The target was a beta-hydroxyacyl-ACP dehydratase from Spirochaetota: MSEAQNFRPVTSYIPHRAPMLLVDRIIEITREKITSELTIKEDNIFFDSGLLIEPGLIEHMAQTSALHAGYWYKDEDKDAPVGFIGLIRDLKIYALPAAGSVIFTRSELTQRVLNANLSCGKVFCKDRLLAQCEMRIFEIWERKT

The starting antibody Fv, with its heavy (H:) and light (L:) chains each numbered sequentially: VH: QVQLQESGPGLVAPSQSLSITCTVSGFSLTSFGDNWVRQPPGKGLEWLGMIFPEDFTFYNSALKSRLSISKDNSKSQVFLKMNSLHTDDTARYYCARSNSNAMDYWGQGTTLTVSS VL: DIVLTQSPASLSASVGETVTITCRASGNIHNGLAWYQQKQGKSPQLLVYSASELADGVPSRFSGSGSGTQYSLKINSLQPEDFGSYYCQHVHRFPWTFGGGTKLEIK

Here is the predicted structure of the unmutated complex.
Amino acid sequence: MSEAQNFRPVTSYIPHRAPMLLVDRIIEITREKITSELTIKEDNIFFDSGLLIEPGLIEHMAQTSALHAGYWYKDEDKDAPVGFIGLIRDLKIYALPAAGSVIFTRSELTQRVLNANLSCGKVFCKDRLLAQCEMRIFEIWERKT
Amino acid sequence: QVQLQESGPGLVAPSQSLSITCTVSGFSLTSFGDNWVRQPPGKGLEWLGMIFPEDFTFYNSALKSRLSISKDNSKSQVFLKMNSLHTDDTARYYCARSNSNAMDYWGQGTTLTVSS
Amino acid sequence: DIVLTQSPASLSASVGETVTITCRASGNIHNGLAWYQQKQGKSPQLLVYSASELADGVPSRFSGSGSGTQYSLKINSLQPEDFGSYYCQHVHRFPWTFGGGTKLEIK
């Protein structure tokens, strides 16, 4: 009998904090992929004219990828590195989510080379695809002091 | 015309696995999601899970460890697999098309009995 | 998981009466609610989606209403074909869940 996964608050896996935290929780995670969730609120820094705008979706996908890596670093008893988007490819945004909507994002790790993760992300509301892209996220590790 | 038809084994012993096929017509599985719902005799509806046009899946939280949903878009078929069957898995199993806001078309369902 | 609580679990009514079935959600579902009718021995059929939108072909004597955590299905002037079971179901977040059902019987 498999046990249900128990997840800590997302802030234990990634360094992002309010108001720049754009992921609420992990729904599911494996070595190859993660599913994250976010409720769209009017006080979000990327909320404009009733919608979470394009930079918010991009940041949410990036934070989902960071959360994927950070979860496994925490499993290895390591601190999460600082990550930044180095490349976005094939970005398509089909719709923007309204306040009160719940979105979720599947991020699939396609390649890991040195300090970079290449992943494909897709954002959904219900069963409708809202956005997708390929991202390369670079990790910067602080020196141990 | 939109149609969904379930096909399954009818009778299965406890601890074995279930495999049910939903064959659809009148729409593409690349455009609409597909849900599985069951109903034990004399009881209510229980959502089991769904598969998206993009092959993404979600499952009932209590049954997640035993369920697998997959599809073959070219054959217009969706598959439900359930492992480690119990007698309380006895139910009518439906597949239903999602239009994102509801399940708008349902199959007639197929009955599974789990009995020694 | 969001829990939907339907009430009443059963009720009896006569043809021509007006009845109301309620569905309470354990959290805000932002009108992501559907209602289904299931006649005995048949598959469920969609009546209402998005809390208040009638599905194609559904008679106007059916109406859905509500917001937040409180939703209702109203059936005006009951007809013989309206007797059966009714289920609410949300699509706000996964997993999707059904209410426990309401059995509507002829008196």
């Amino acid at each position: 009998m498999s046990e249900a996964q128990n997840f800590r608050p997302v802030t234990s896996y990634i360094p992002h904090r309010a108001p720049m935290l754009l992921v609420d929780r992990i729904i599911e995670i494996t070595r190859e992929k993660i599913t994250s969730e976010l409720t769209i609120k009017e006080d979000n820094i990327f909320f404009d004219s009733g919608l979470l705008i394009e930079p918010g979706l991009i940041e949410h996908m990036a934070q989902t990828s960071a959360l994927h890596a950070g979860y496994w670093y925490k499993d290895e008893d390591k601190d999460a590195p600082v990550g930044f988007i180095g490349l976005i490819r094939d970005l398509k945004i089909y719709a923007l989510p309204a306040a009160g909507s719940v979105i979720f994002t599947r991020s699939e790790l396609t390649q890991r080379v040195l300090n970079a993760n290449l992943s494909c992300g897709k954002v959904f509301c219900k069963d409708r695809l809202l956005a997708q892209c390929e991202m390369r996220i670079f990790e910067i590790w602080e020196r141990k002091t | 015309q939109v149609q969904l038809q379930e096909s399954g084994p009818g009778l299965v012993a406890p601890s074995q696995s279930l495999s049910i096929t939903c064959t659809v017509s009148g729409f593409s599985l690349t455009s609409f999601g597909d849900n599985w719902v069951r109903q034990p005799p004399g009881k209510g509806l229980e959502w089991l899970g769904m598969i998206f046009p993009e092959d993404f899946t979600f499952y009932n939280s209590a049954l997640k460890s035993r369920l697998s949903i997959s599809k073959d878009n070219s054959k217009s078929q969706v598959f439900l697999k359930m492992n480690s069957l119990h007698t309380d898995d006895t139910a009518r199993y439906y597949c239903a098309r999602s239009n994102s806001n509801a399940m708008d078309y349902w199959g007639q369902g197929t009955t599974l009995t789990v009995s020694s | 998981d969001i829990v939907l609580t339907q009430s009443p679990a059963s009720l009896s009514a006569s043809v021509g009466e007006t009845v109301t079935i309620t569905c309470r959600a354990s959290g805000n579902i932002h009108n992501g609610l559907a209602w289904y009718q299931q006649k005995q021995g048949k598959s469920p059929q969609l009546l209402v989606y998005s809390a208040s939108e009638l599905a194609d072909g559904v008679p106007s004597r059916f109406s859905g209403s509500g917001s937040g955590t409180q939703y209702s299905l109203k059936i005006n002037s009951l007809q013989p074909e309206d007797f059966g079971s009714y289920y609410c179901q949300h699509v706000h977040r996964f997993p999707w869940t059904f209410g426990g059902g309401t059995k509507l019987e002829i008196k």

All structures and binding effects described here were predicted by computation, not measured.

Trial 1 combined H:S100K and L:F94D. H:Ser100 in CDR-H3 had hydrogen-bonded to target Asp127, and L:Phe94 in CDR-L3 had rested against target Phe104 and Lys126. The pair was predicted to weaken binding greatly. No reliable binding mode emerged, so neither mutation could be singled out, though a carboxylate may have been costly beside the target's aromatic ring.

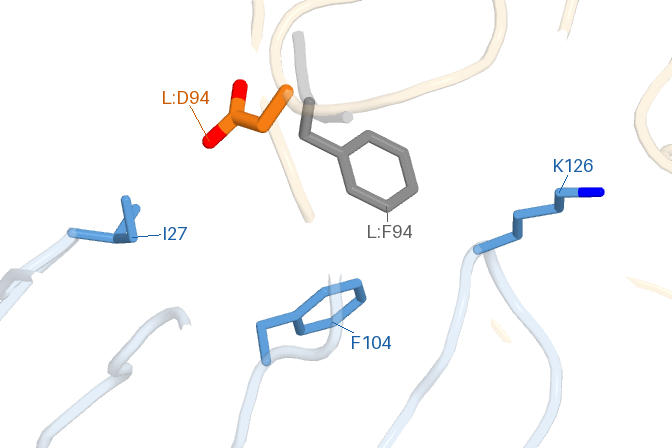
L:F94D overlaid on the earlier pose, with the old side chain gray, the new one orange, and target Ile27, Phe104 and Lys126 blue. Each close-up shows one of several predicted models, with close polar atoms joined by dashes; a bond that most other predictions lack is treated as absent in the text.

Trial 2 made H:F52N in CDR-H2, where the phenylalanine had contacted target Phe124, Lys126 and Asp127. The modelled interface deteriorated sharply, and the antibody could not be placed with confidence. A small, polar amide probably could not replace the lost hydrophobic packing.

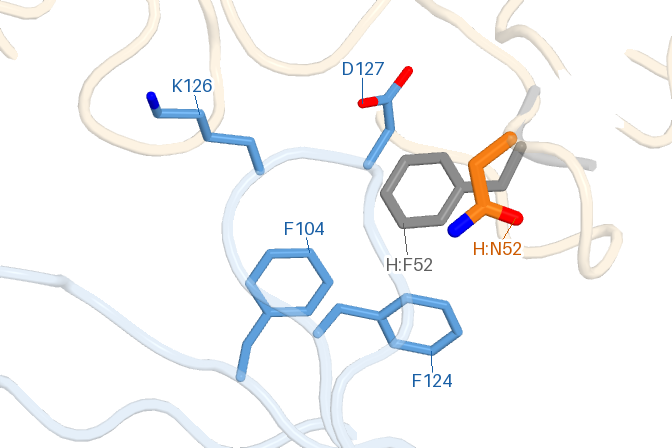
H:F52N overlaid on the earlier pose, near target Phe124, Lys126 and Asp127.

Trial 3 introduced L:G32D at a CDR-L1 glycine that had no consistent target contact. This was predicted to strengthen binding, and the variant became the working design. L:Asp32 lay against target Lys126 and formed a salt bridge with it, while the H:Ser100 backbone gained a hydrogen bond to target Asp127. The likely benefit was giving the lysine a countercharge without sacrificing an existing side chain.

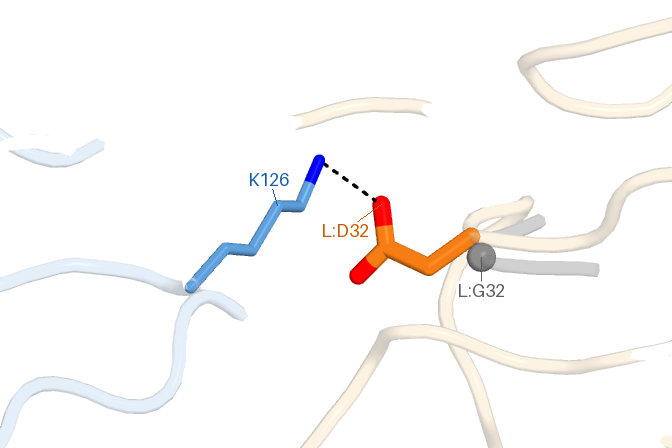
L:G32D beside target Lys126.

Trial 4 brought together H:E54K, H:F56Q, H:F58G and L:V91Y. The three CDR-H2 residues had touched target Phe124, Arg106 and Phe104, respectively, and L:Val91 in CDR-L3 had touched target Lys126. The set was expected to hurt badly and gave no trustworthy structure. Removing two aromatic rings, reversing a charge or crowding the target lysine could each have contributed.

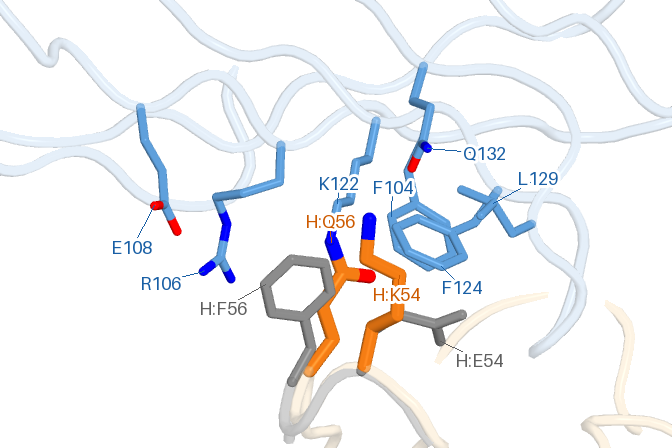
H:E54K and H:F56Q overlaid on the earlier pose, near target Arg106, Lys122, Phe124 and Leu129.

Trial 5 paired H:F56S with H:S98V. H:Phe56 had leaned on target Arg106, and H:Ser98 in CDR-H3 had hydrogen-bonded to target Asp127. Together they were predicted to destabilize the complex severely. The new contacts were uncertain, but serine offered little packing surface and valine had no hydroxyl for the aspartate, so both interactions may have been lost.

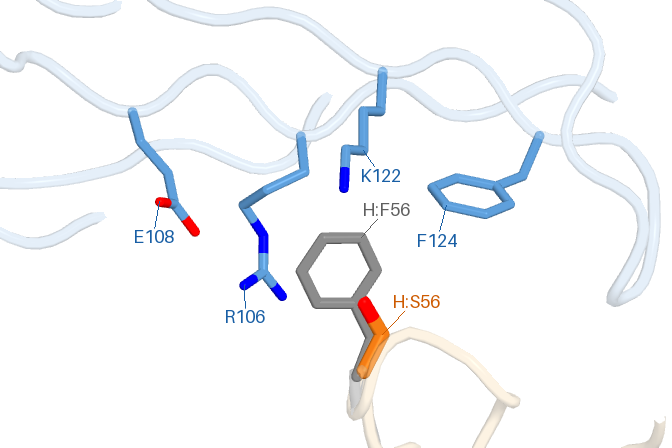
H:F56S overlaid on the earlier pose, near target Arg106 and Phe124.

Trial 6 tested H:F56L, H:N101D, L:R93H and L:F94Y. H:Phe56 had contacted target Arg106, and H:Asn101 in CDR-H3 had hydrogen-bonded to target Lys126. In CDR-L3, L:Arg93 had formed a salt bridge with target Glu37 while touching Val102 and lying near the like-charged Arg25, and L:Phe94 had met target Phe104 and Lys126. The modelled interface deteriorated greatly.

H:Leu56 shifted to target Thr35 and Phe124, and H:Asp101 formed a salt bridge with target Lys126. However, L:His93 kept only target Val102, and L:Tyr94 only target Phe104. Losing the bridge to target Glu37 was a plausible cause, though it was not isolated.

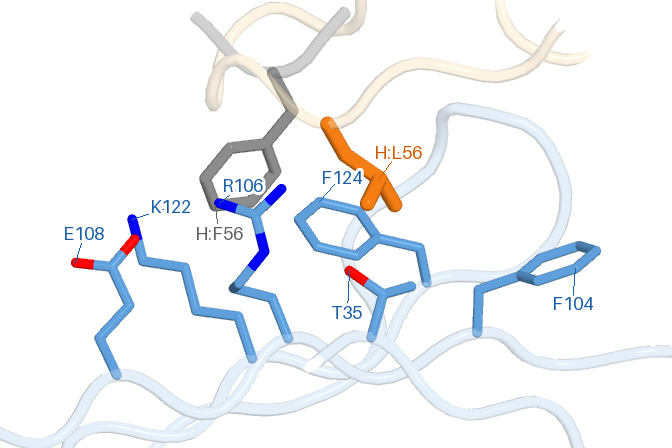
H:F56L among target Thr35, Phe104, Arg106 and Phe124.

Trial 7 combined H:G33S and L:F94H. H:Gly33 in CDR-H1 had only grazed target Asp127, while L:Phe94 had sat against target Phe104 and Lys126. The pair was expected to help, and both mutations entered the working design.

L:His94 stayed against target Phe104 and hydrogen-bonded to the target's Lys126 backbone, whereas H:Ser33 still made little contact. H:Phe52 and L:Trp96 replaced L:Val91 against that lysine, and H:Glu54 reached target Leu129. Histidine may have suited the site by combining a flat ring with a polar nitrogen, although the serine could also have contributed.

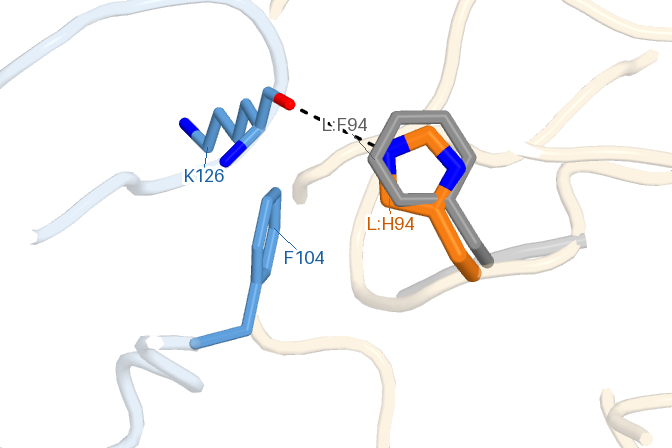
L:F94H beside target Phe104 and Lys126.

Trial 8 made H:F58M, replacing a ring that had rested on target Phe104. Predicted binding was essentially unchanged, and the mutation was not kept. Methionine only brushed that target ring, H:Ser33 gained contact with target Asp127, and H:Phe52 lost contact with target Lys126. An aromatic side chain was apparently dispensable here.

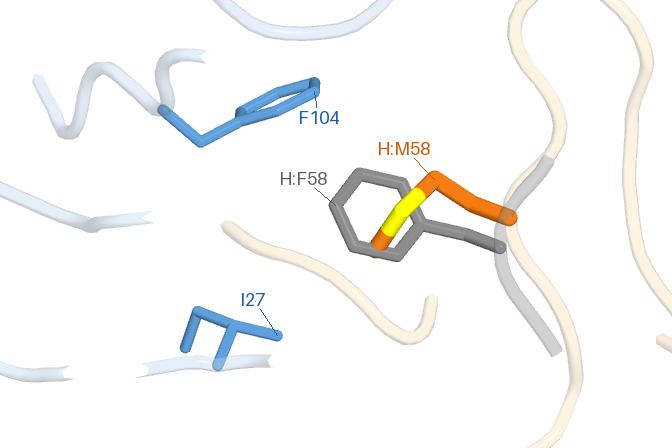
H:F58M near target Ile27 and Phe104.

Trial 9 introduced H:F52Y, H:F56W, H:F58Y and H:N101Q. Between them, the three phenylalanines had covered target Thr35, Phe104, Arg106, Phe124, Lys126 and Asp127, and H:Asn101 had hydrogen-bonded to that lysine. These mutations were predicted to weaken binding drastically, leaving the docking geometry unresolved. Every replacement was larger, so crowding was a possible explanation despite the conservative chemistry.

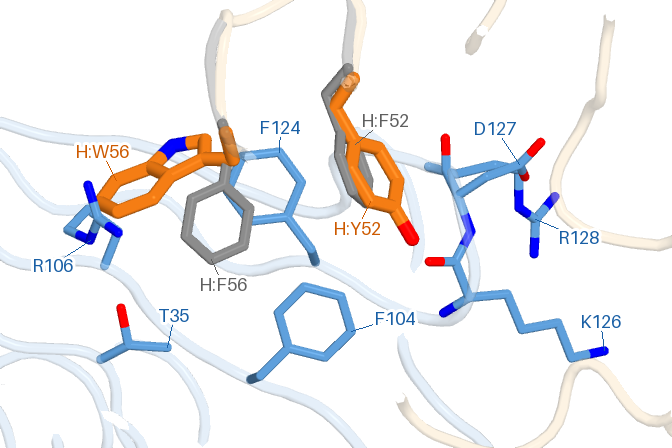
H:F56W and H:F52Y overlaid on the earlier pose, near target Arg106, Phe124 and Asp127.

Trial 10 changed the same three rings through H:F52P, H:F56V and H:F58D, and added H:S100N. The rings had covered the patch around target Phe104 and Phe124, and the H:Ser100 backbone had hydrogen-bonded to target Asp127. The combination was predicted to destabilize the complex greatly, and no dependable arrangement was found. Proline may have distorted CDR-H2, and aspartate was probably a poor neighbour for target Phe104.

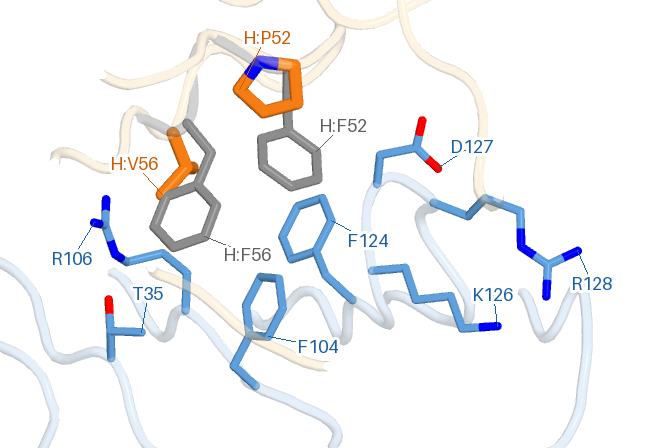
H:F56V and H:F52P overlaid on the earlier pose, near target Arg106, Phe124 and Asp127.

Trial 11 paired H:F58H with L:V91T. H:Phe58 had contacted target Phe104, while L:Val91 by then scarcely reached target Lys126. The modelled interface deteriorated markedly, although both new residues kept similar contacts. H:Ser33 gained a hydrogen bond to target Asp127 as H:Ser98 lost its own. At target Lys126, L:His94 traded its hydrogen bond for simple packing, and L:Trp96 lost contact. Added polarity may have unsettled this network, but the contacts did not clearly explain so large an effect.

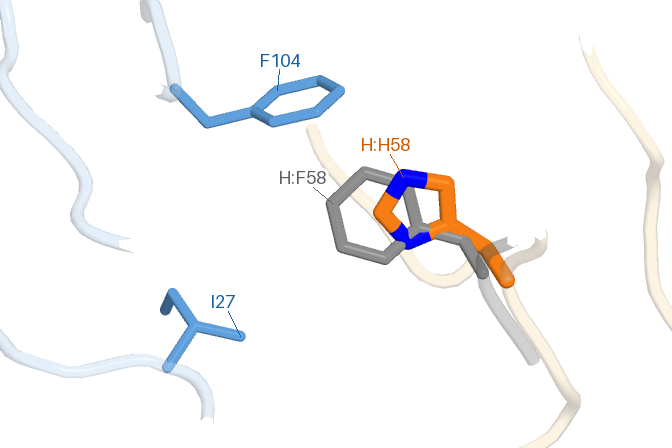
H:F58H near target Ile27 and Phe104.

Trial 12 made H:S100D at the serine whose backbone had hydrogen-bonded to target Asp127. It was expected neither to help nor to hurt, so the working design kept serine. H:Asp100 preserved the backbone bond and formed a salt bridge with target Arg128, but also sat close to the negative charge of target Asp127. Attraction and repulsion probably cancelled.

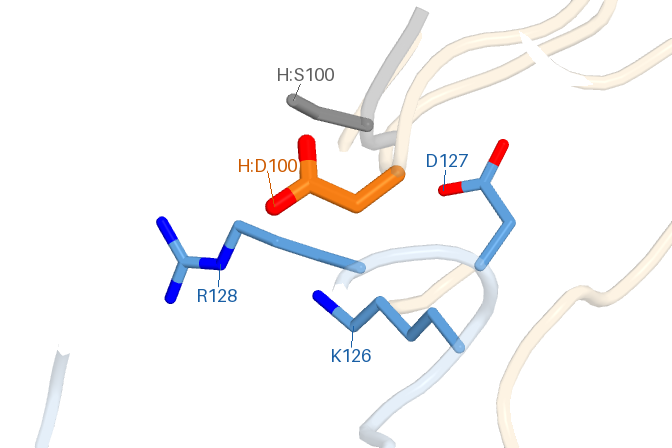
H:S100D beside target Lys126, Asp127 and Arg128.

Trial 13 combined H:F58M, H:N99D, L:V91I and L:W96R. H:Phe58 had lain on target Phe104, and L:Trp96 in CDR-L3 on target Lys126 and Asp127. H:Asn99 in CDR-H3 and L:Val91 had only skimmed target Asp127 and Lys126, respectively. The modelled interface improved, and all four mutations were carried forward.

L:Arg96 formed a salt bridge with target Asp127 and a hydrogen bond to the target's Lys126 backbone. L:Ile91 pressed against that lysine, H:Met58 contacted target Phe104, and H:Asp99 remained peripheral. New hydrogen bonds linked H:Ser33 to target Asp127, H:Ser100 to its backbone, and framework H:Lys64 to the backbone of target Ile27. Meanwhile, target Lys126 lost its bonds to H:Asn101 and L:His94 and its contact with H:Phe52. Giving the target aspartate a countercharge was a plausible source of the gain, but no variant tested the arginine alone.

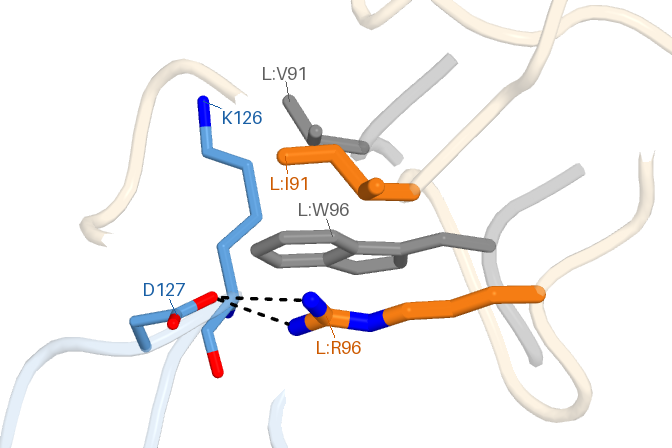
L:W96R and L:V91I beside target Lys126 and Asp127.

Trial 14 made H:F52L, where the ring had been touching target Phe124 and Asp127. Predicted binding stayed about the same, and phenylalanine was retained. Leucine preserved both contacts, although H:Glu54 lost contact with target Lys122 and L:Arg96 lost its hydrogen bond to the target backbone. Set beside the asparagine tried in the starting design, this suggested that hydrophobic bulk mattered more than aromaticity.

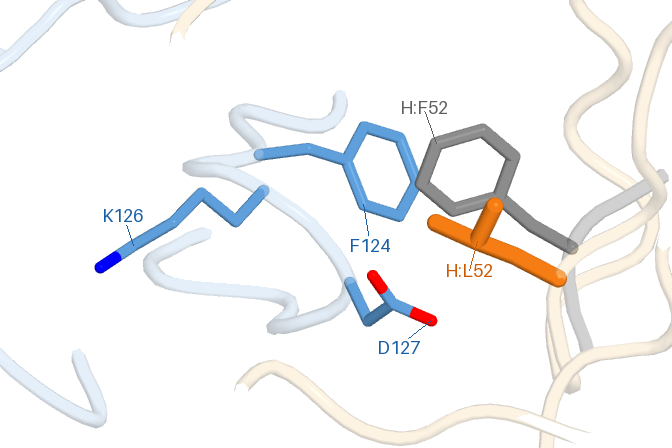
H:F52L near target Phe124, Lys126 and Asp127.

The best design came from trial 13 and was predicted to bind far more strongly than the start, with a confidently modelled interface. It carried H:G33S, H:F58M, H:N99D, L:G32D, L:V91I, L:F94H and L:W96R: VH: QVQLQESGPGLVAPSQSLSITCTVSGFSLTSFSDNWVRQPPGKGLEWLGMIFPEDFTMYNSALKSRLSISKDNSKSQVFLKMNSLHTDDTARYYCARSDSNAMDYWGQGTTLTVSS VL: DIVLTQSPASLSASVGETVTITCRASGNIHNDLAWYQQKQGKSPQLLVYSASELADGVPSRFSGSGSGTQYSLKINSLQPEDFGSYYCQHIHRHPRTFGGGTKLEIK

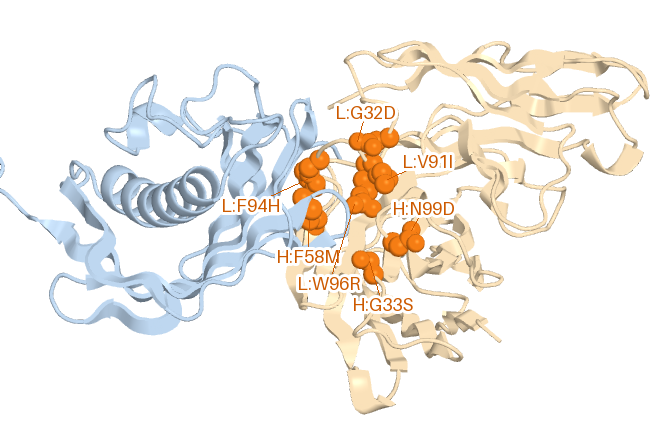
The final complex, with the target pale blue, the binder pale orange and the mutated side chains as orange spheres.

Overall, the predictions favored complementary charges around the target's Lys126–Asp127 loop. L:Asp32 paired with the lysine and was the only mutation expected to help when tested alone, with L:Ile91 later packing against the same residue. L:Arg96 paired with the aspartate, supported by small hydrogen-bonding side chains at H:Ser33, H:Ser98 and H:Ser100.

On the neighbouring strands, they favored covering target Phe104 and Phe124 with hydrophobic groups: phenylalanine or leucine at H:52, phenylalanine at H:56, and phenylalanine or methionine at H:58. The best design also kept a ring at L:94 and the salt bridge from L:Arg93 to target Glu37.

The clearest thing to avoid was a small polar residue at H:52. With less certainty, because those mutations came in groups, the predictions also disfavored stripping or enlarging several CDR-H2 rings at once, putting acids beside target Phe104, and giving up the polar contacts of H:Ser98 or L:Arg93.